# Reshaping a minibinder against a DUF3892 protein

The target was a small protein containing a DUF3892 domain, a family of unknown function. Its binding site centred on a helix and the strands beside it.

Target sequence: MSERKQISCINKNDRSSAYERIASVGGTHNGLRWKLSLSTAILAIENKTSSFYTSVGGHVRNVIVSTRNGVKYLKTEADHDTPDNLLSLPECP

The binder was a helical miniprotein of 93 residues.

Starting sequence: QSILREIFEIAVVILKKVDPDVPIHYEMSSVKSYDTLIDFVADKLRKADRRIRERFVRALERAYETIKPYFSDKERKEFERFIKRLKKKLGLN

Predicted complex (target, then binder):
Amino acid sequence: MSERKQISCINKNDRSSAYERIASVGGTHNGLRWKLSLSTAILAIENKTSSFYTSVGGHVRNVIVSTRNGVKYLKTEADHDTPDNLLSLPECP
Amino acid sequence: QSILREIFEIAVVILKKVDPDVPIHYEMSSVKSYDTLIDFVADKLRKADRRIRERFVRALERAYETIKPYFSDKERKEFERFIKRLKKKLGLN
Repeated sequence: MSERKQISCINKNDRSSAYERIASVGGTHNGLRWKLSLSTAILAIENKTSSFYTSVGGHVRNVIVSTRNGVKYLKTEADHDTPDNLLSLPECP
Repeated sequence: QSILREIFEIAVVILKKVDPDVPIHYEMSSVKSYDTLIDFVADKLRKADRRIRERFVRALERAYETIKPYFSDKERKEFERFIKRLKKKLGLN
């Protein structure tokens, strides 16, 4: 069974495209800070070693891998297309 | 985040895929060289037979192909050299 971790923060790059703006995702799991590059987080999902969710205002949303123009990115299940729910998270320390 | 740390995180993802029960307890990262990283992976696979070691390397190679567009030419060469050196350490030349 994969480990289920809350993403509570991201780090943004300076790319103009919302599909590409997330550089890293992070949070706290079992009392310890963690942070992964976007590509490593995608690998963790695809290899089923971790699953991720957001929890904002009591709403839990699963994080999924999506593809645009052959390039993979992360979004929540509640996002229509661009990863707006993830982009709204605070910057990771 | 250095490419060495990224490769370490990817290796952990693949280790957990191949052996979900492997004890990887996150300490403050002290991996400062490719020699240390190679020794870390070899230690985690010390009781694995050849078939499991081969499965690990194949999964690592597939992960590399997925993420390599995000790396510079220098970073790609570092990752490829890491894989080559790791295969030798694992006896899979």

On the target, the helix ran from Leu38 to Asn47 and presented Ser39, Thr40, Leu43 and Ala44. Lys35, Leu36 and Ser37 led into it, Thr49 followed in a loop, and Val71 and Lys72 lay on a nearby strand. The binder approached with its first and third helices. All structures and outcomes here were predicted computationally, and none was checked by experiment.

## p.Lys17Met

The binder's Lys17, in the first helix, lay against the target's Asn47 and hydrogen-bonded to it. With methionine there, the variant was predicted to bind worse than the starting design. It could not be placed reliably on the target. Methionine preserves the long aliphatic reach but lacks the amine, so the polar tip probably mattered.

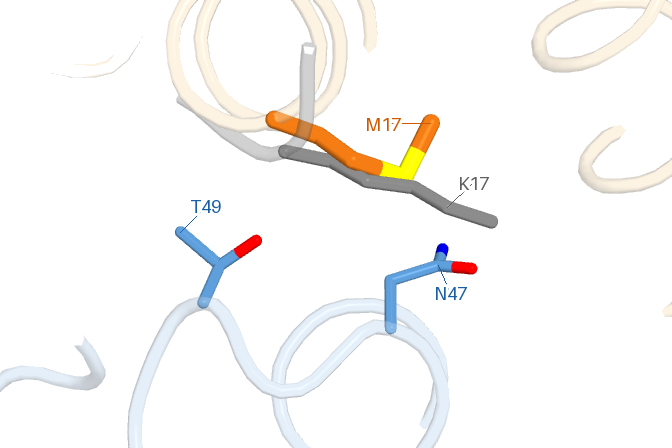
The p.Lys17Met substitution beside Asn47 and Thr49, with the old side chain gray, the new one orange and target residues blue. Each close-up shows one of several predicted models, with close polar atoms joined by dashes; the text goes by what most predictions agree on, which may be fewer bonds.

## p.Glu6Lys/p.Ile14Asn

In the same helix, Glu6 hydrogen-bonded to the target's Ser37, Ser39 and Thr40, while Ile14 grazed Asn47. The predicted effect was negative, and the binding mode became uncertain. Lysine cannot accept hydrogen bonds from hydroxyls as glutamate does, though the polar asparagine may also have contributed.

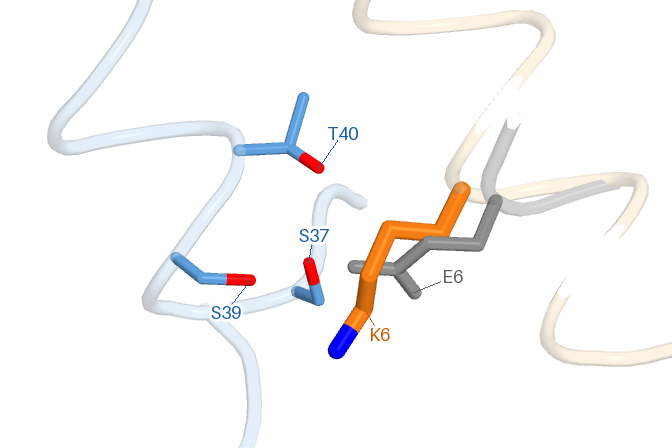
The p.Glu6Lys substitution, overlaid on the earlier pose, near target Ser37, Ser39 and Thr40.

## p.Pro23Glu

Pro23 sat in a binder loop with no lasting target contact. This variant was predicted to bind better and became the best design so far. Glu23 also stayed clear of the target. Elsewhere, the binder's Thr66 settled against Leu43 and Lys72, and its Lys16 lost a salt bridge to Glu3. Any benefit was presumably indirect.

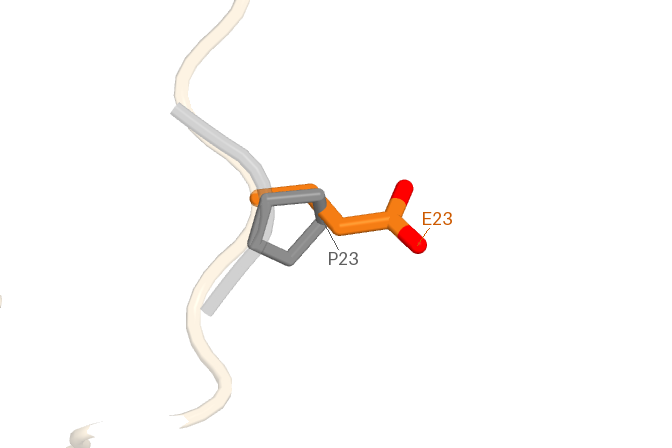
The p.Pro23Glu substitution, with no target residue close enough to draw.

## p.Glu6Tyr/p.Glu9Val

Here the binder's Glu6 hydrogen-bonded to Ser37 and Ser39, and Glu9, a turn along, rested on Leu36. Replacing both had a strongly negative predicted effect and left no dependable model of the complex. Removing both carboxylates facing this hydroxyl-rich patch was a likely cause, but their roles could not be separated.

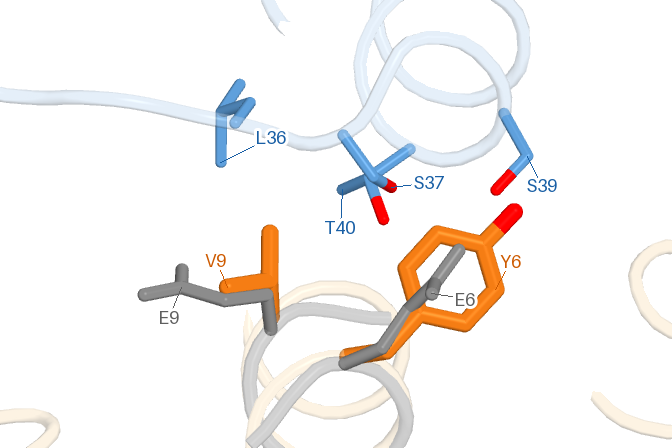
The p.Glu6Tyr/p.Glu9Val substitutions, overlaid on the earlier pose, near target Leu36, Ser37, Ser39 and Thr40.

## p.Ile14Met/p.Ala59Leu/p.Ile67Val

The binder's Ile14 only brushed Asn47. In its third helix, Ala59 made no steady contact and Ile67 lay on Ser39 and Leu43. The variant was predicted to bind much better, and all three substitutions were carried forward.

Met14 reached both Leu43 and Asn47, Leu59 skimmed Asn47, and Val67 retained isoleucine's partners. The binder's Pro69 met Val71, while its Lys17 lost a hydrogen bond to Asn47 and its Tyr70 left Ser39. A closer hydrophobic fit around Leu43 was plausible, although no single substitution could be credited.

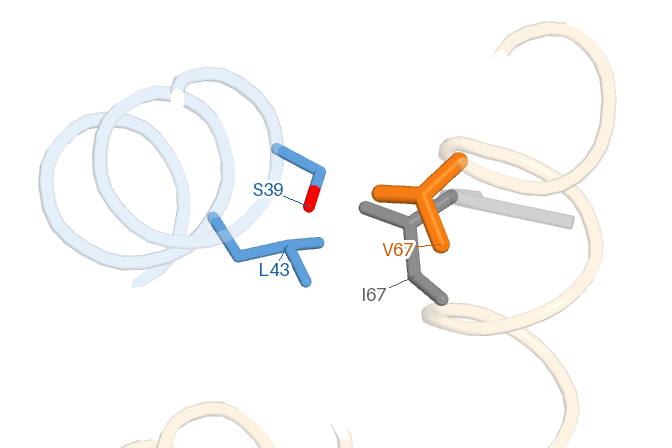
The p.Ile67Val substitution against target Ser39 and Leu43.

## p.Glu9Asp/p.Lys16Arg/p.Ala63Leu

By now the binder's Glu9 lay against Leu36 and Thr40, hydrogen-bonding to the Ser37 backbone and the Ser37 and Thr40 side chains. Lys16 grazed Thr49, and Ala63, in the third helix, sat on Leu43. The predicted effect was strongly negative, with no trustworthy placement. Aspartate may have been too short for that network, or leucine too large beside Leu43.

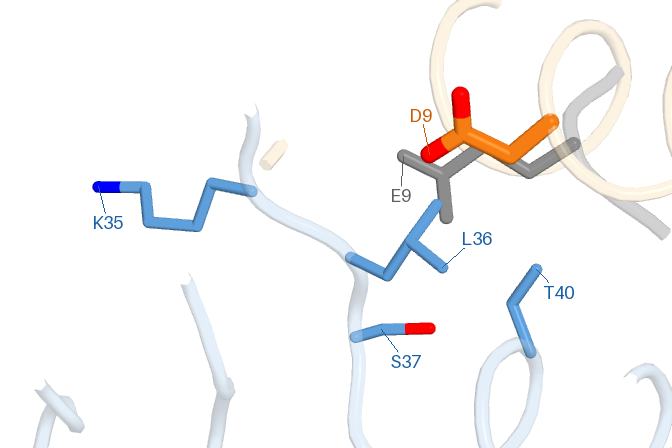
The p.Glu9Asp substitution near target Lys35, Leu36, Ser37 and Thr40.

## p.Glu9Gln

This substitution changed only the binder's Glu9, with its bonds to Ser37 and Thr40, to an amide of the same length. The variant was predicted to bind much worse. Gln9 still touched Leu36 but hydrogen-bonded to the Lys35 backbone instead, and the binder's Val13, Met14 and Pro69 each lost a contact. The site apparently needed the carboxylate, whose oxygens can both accept hydrogen bonds at the start of the target helix.

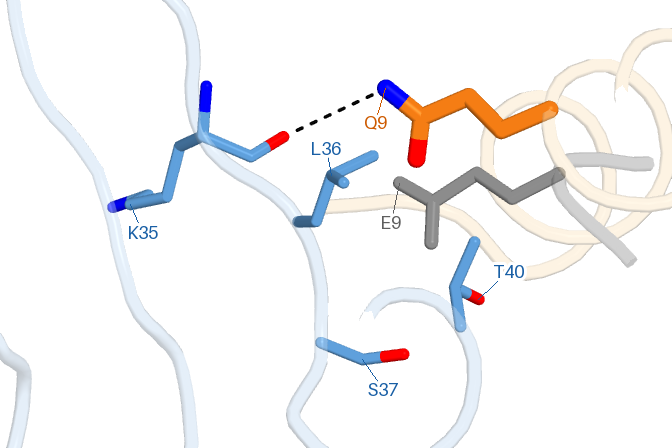
The p.Glu9Gln substitution near target Lys35, Leu36, Ser37 and Thr40.

## p.Met14Leu/p.Tyr70His

The binder's Met14 lay on Leu43 and Asn47. Tyr70, in the third helix, touched Leu38 and Val71 and hydrogen-bonded to the Lys72 backbone. The predicted effect was positive, making this the best design so far. His70 kept the backbone bond without tyrosine's packing, and Leu14 merely brushed Asn47. Contacts were lost elsewhere too, so the interface offered no clear explanation.

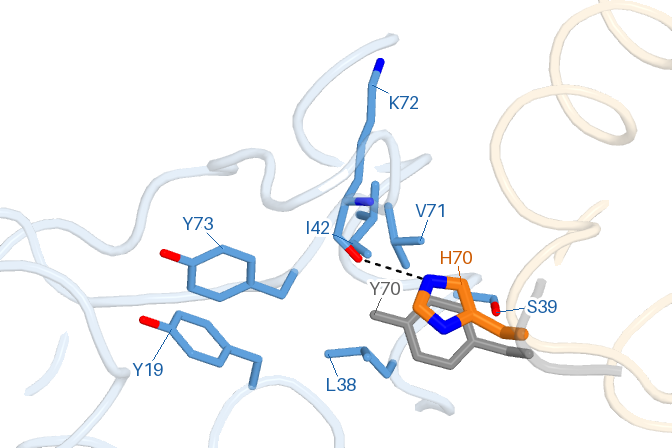
The p.Tyr70His substitution near target Leu38, Val71 and Lys72.

## p.Ala63Val

The methyl group of the binder's Ala63 rested on the target's Leu43. Valine was predicted to bind much worse. It still touched Leu43, but the binder adopted a different pose, suggesting that the original arrangement had no room for a branched side chain.

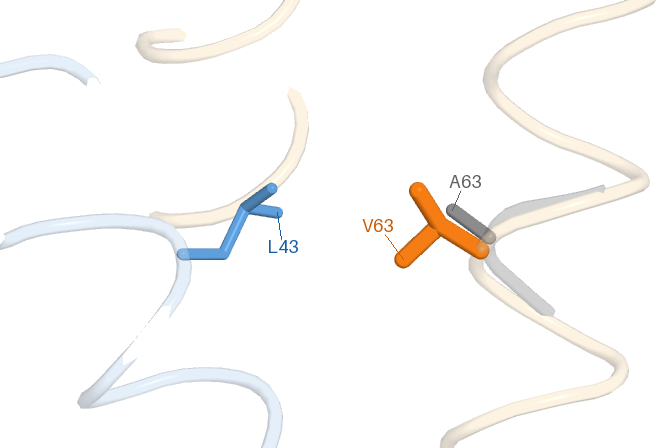
The p.Ala63Val substitution beside target Leu43, with the old binder overlaid on the new pose.

## p.Gln1Tyr/p.Ile10Ser/p.Thr66Glu

The binder's terminal Gln1 skimmed Ser24 and Ser37. Ile10 lay on Thr40 and Leu43, and Thr66 on Leu43 and Lys72. Together the substitutions had a large negative predicted effect, leaving the pose unresolved. Serine and glutamate both made the surroundings of Leu43 more polar, which probably suited it poorly.

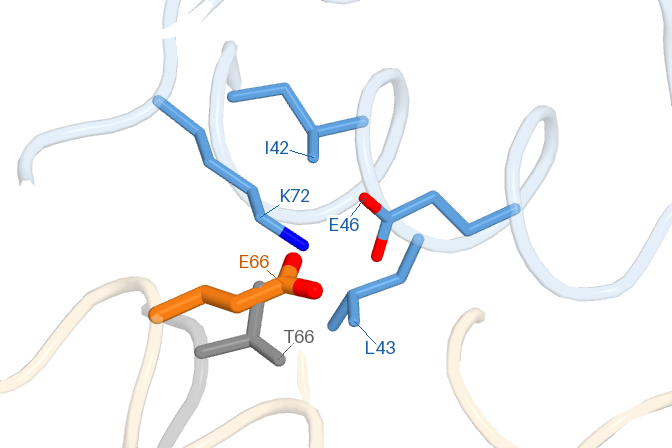
The p.Thr66Glu substitution, overlaid on the earlier pose, near target Ile42, Leu43, Glu46 and Lys72.

## p.Val13Ala/p.Lys16Arg/p.Leu59Ala

The binder's Val13 sat against Ala44, while Lys16 and Leu59 lightly touched Thr49 and Asn47, respectively. This variant was predicted to bind far worse and found no convincing position. The alanines may have stripped away useful nonpolar bulk, though a cost from arginine could not be excluded.

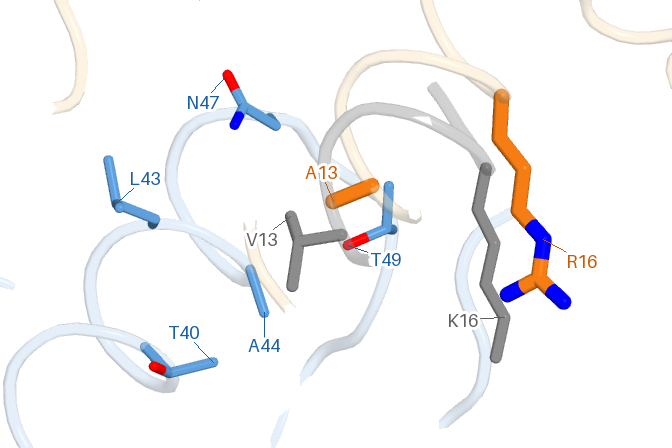
The p.Val13Ala/p.Lys16Arg substitutions near target Leu43, Ala44, Asn47 and Thr49.

## p.Lys17Glu

At this stage the binder's Lys17 lay along Asn47 and hydrogen-bonded to its backbone. Reversing the charge had a strongly negative predicted effect, and the complex could not be modelled with confidence. Like methionine, glutamate cannot donate a hydrogen bond to a carbonyl, and its charge probably also opposed the carbonyl-rich end of the target helix.

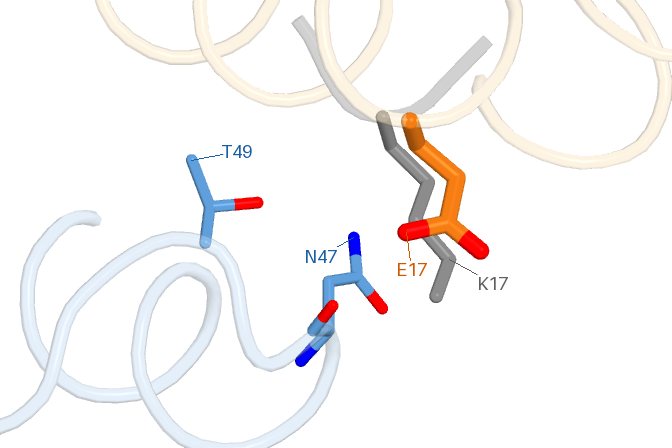
The p.Lys17Glu substitution beside target Asn47 and Thr49.

## p.Leu14Ile

The binder's Leu14 made only glancing contact with Asn47. Restoring the original isoleucine left predicted binding about the same, so leucine stayed. Ile14 touched Asn47 just as lightly, while the binder's Val13 gained contacts with Leu43 and Asn47. This peripheral position seemed to accept either isomer.

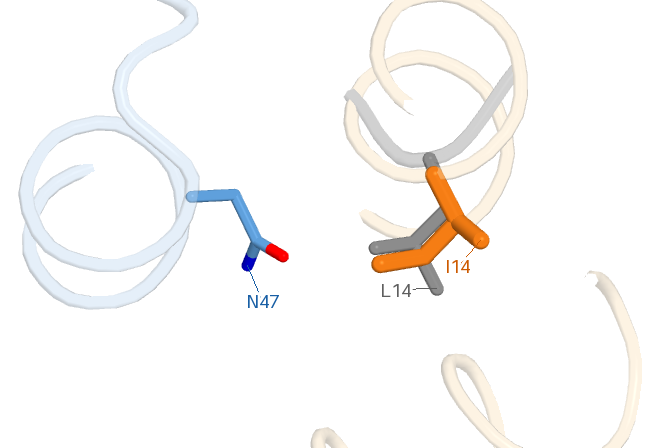
The p.Leu14Ile substitution beside target Asn47.

## p.Ala63Gly/p.Phe71Tyr/p.Asp73Glu

The binder's Ala63 rested on Leu43, Phe71 grazed Ser39 from a loop, and Asp73, in the fourth helix, had no steady partner. The variant was predicted to bind better and became the best design so far.

Tyr71 hydrogen-bonded to Ser39, Gly63 only just reached Leu43, and Glu73 remained away from the target. The binder's Val13 and Lys17 both picked up Thr49. The added hydroxyl or the extra room at Leu43 could have helped, but neither was tested alone.

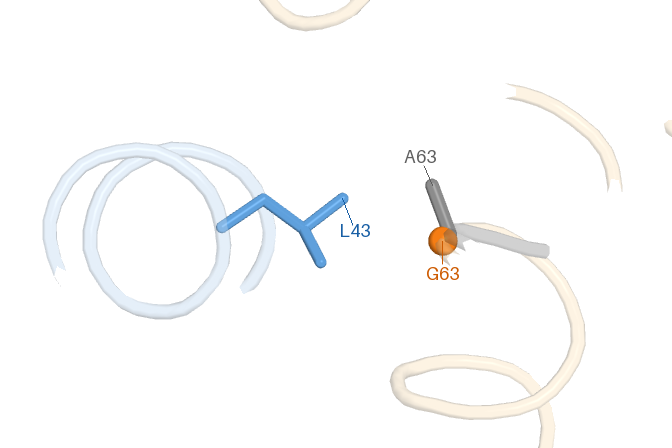
The p.Ala63Gly substitution beside target Leu43.

## p.Pro69Val/p.His70Glu

These neighbouring binder residues faced the target strand, with Pro69 on Val71 and His70 bonded to the Lys72 backbone. The predicted effect was strongly negative. Val69 made no lasting contact and Glu70 only brushed Ser39. Across the interface, the binder's Glu9 lost a bond to Ser37 and Ile10 left Thr40, although Glu6 gained hydrogen bonds. Releasing the strand probably let the binder shift.

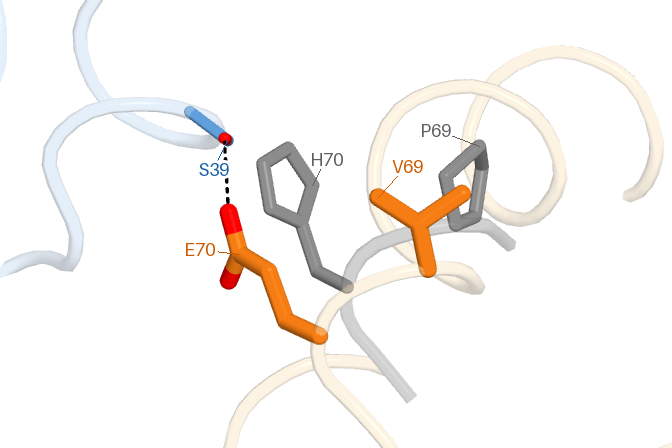
The p.Pro69Val/p.His70Glu substitutions with target Ser39, the old binder overlaid on the new pose.

## p.Glu9Met/p.Lys17Arg/p.Pro69Gly

The binder's Glu9 bonded to Ser37 and Thr40, Lys17 bonded to the Asn47 backbone and touched Thr49, and Pro69 lay on Val71. Much worse binding was predicted for this combination. Met9 retained only Leu36, Arg17 touched Asn47 without a hydrogen bond, and Gly69 lost contact. The binder's Tyr71 also let go of Ser39. Given the glutamine result, losing the carboxylate might have been sufficient.

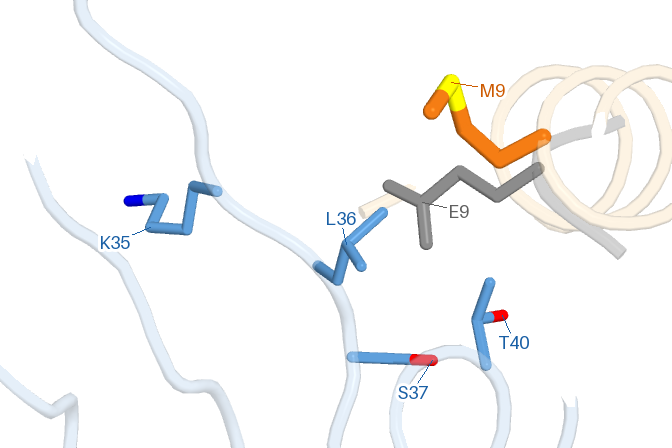
The p.Glu9Met substitution near target Lys35, Leu36, Ser37 and Thr40.

## p.Glu9Ser/p.Lys17His/p.Gly63Ile

The binder's Glu9 and Lys17 held opposite ends of the target helix, with Gly63 just touching Leu43 between them. The predicted effect was large and negative, and no reliable pose emerged. Serine and histidine probably lacked the reach and charge of the originals, while isoleucine added bulk where valine had already fared poorly.

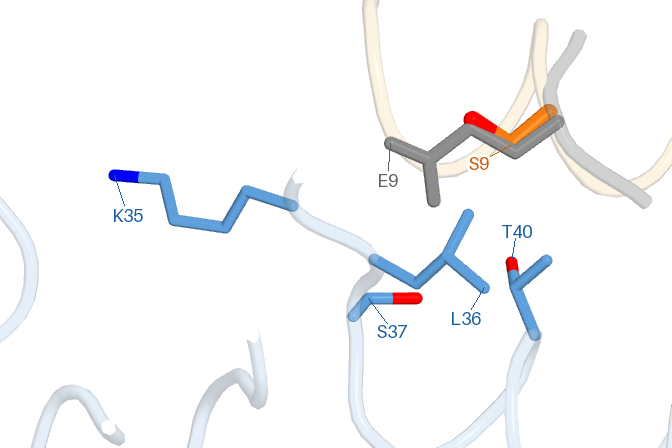
The p.Glu9Ser substitution near target Lys35, Leu36, Ser37 and Thr40.

## p.Leu14Ile/p.Gly63Ala/p.Val67Ile

These substitutions restored starting residues where the binder's Leu14 skimmed Asn47, Gly63 skimmed Leu43, and Val67 lay on Ser39 and Leu43. The variant was predicted to bind much worse, with its placement in doubt. Since Ile14 had been neutral earlier, crowding from the added methyl groups at 63 and 67 seemed likelier. Both residues had been tolerated before, so any crowding presumably depended on the intervening substitutions.

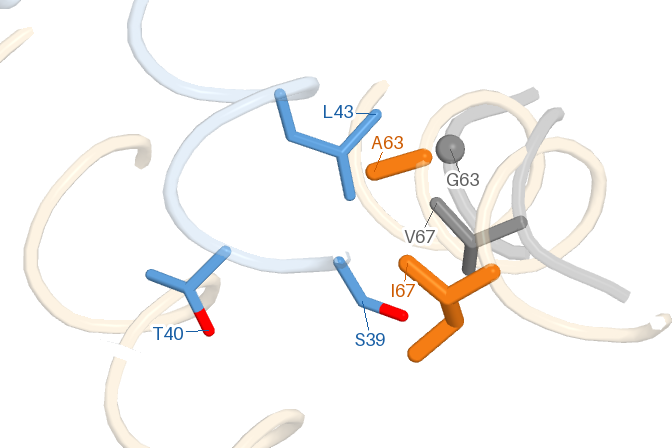
The p.Gly63Ala/p.Val67Ile substitutions, overlaid on the earlier pose, near target Ser39, Thr40 and Leu43.

## p.Glu6Asn/p.Val13Thr/p.Lys17Gln

Along the binder's first helix, Glu6 touched Ser37, Val13 lay on Ala44 and Thr49, and Lys17 bonded to the Asn47 backbone. The predicted effect was strongly negative, and the model gave no firm arrangement. Removing the charges and putting a hydroxyl against Ala44 could each have contributed.

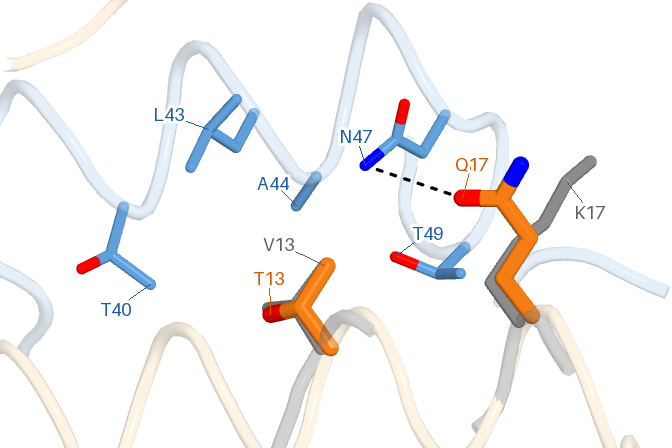
The p.Val13Thr/p.Lys17Gln substitutions near target Leu43, Ala44, Asn47 and Thr49.

## The resulting design and the target's preferences

The best design overall was the variant that introduced p.Ala63Gly/p.Phe71Tyr/p.Asp73Glu, which also carried Leu14, Glu23, Leu59, Val67 and His70 from earlier steps. It was predicted to bind much better than the starting design, with a confidently modelled interface.

Final sequence: QSILREIFEIAVVLLKKVDPDVEIHYEMSSVKSYDTLIDFVADKLRKADRRIRERFVRLLERGYETVKPHYSEKERKEFERFIKRLKKKLGLN

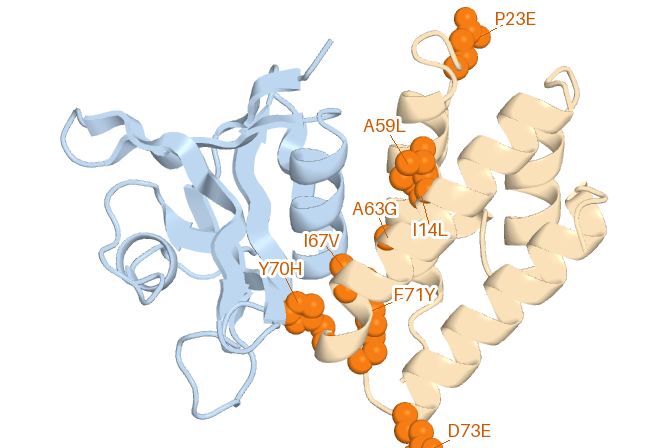
The final complex, with the target pale blue, the binder pale orange and side chains that differ from the start as orange spheres.

The predictions favored a charged binder residue at each end of the target helix: Glu9 accepting hydrogen bonds from Ser37 and Thr40, and Lys17 donating one to the Asn47 backbone. Single substitutions supported both. Glu6 near Ser37 also seemed worth keeping, though it was only ever changed alongside other residues.

Between those anchors, the models favored compact, largely nonpolar side chains. The binder's Ile10, Thr66 and Val67 surrounded Leu43, Val13 covered Ala44 and Thr49, and position 63 stayed very small. Position 14 accepted leucine or isoleucine. At the edge, the favored design placed Pro69 on the target's Val71, with His70 hydrogen-bonded to the Lys72 backbone and Tyr71 to Ser39.

The changes to avoid, by these predictions, were neutralizing either anchor, reversing the charge at 17 and enlarging position 63. On the weaker evidence of combined substitutions, the models also disfavored making the surface around the target's Leu43 and Ala44 more polar, or giving up the contacts with its Val71 and Lys72.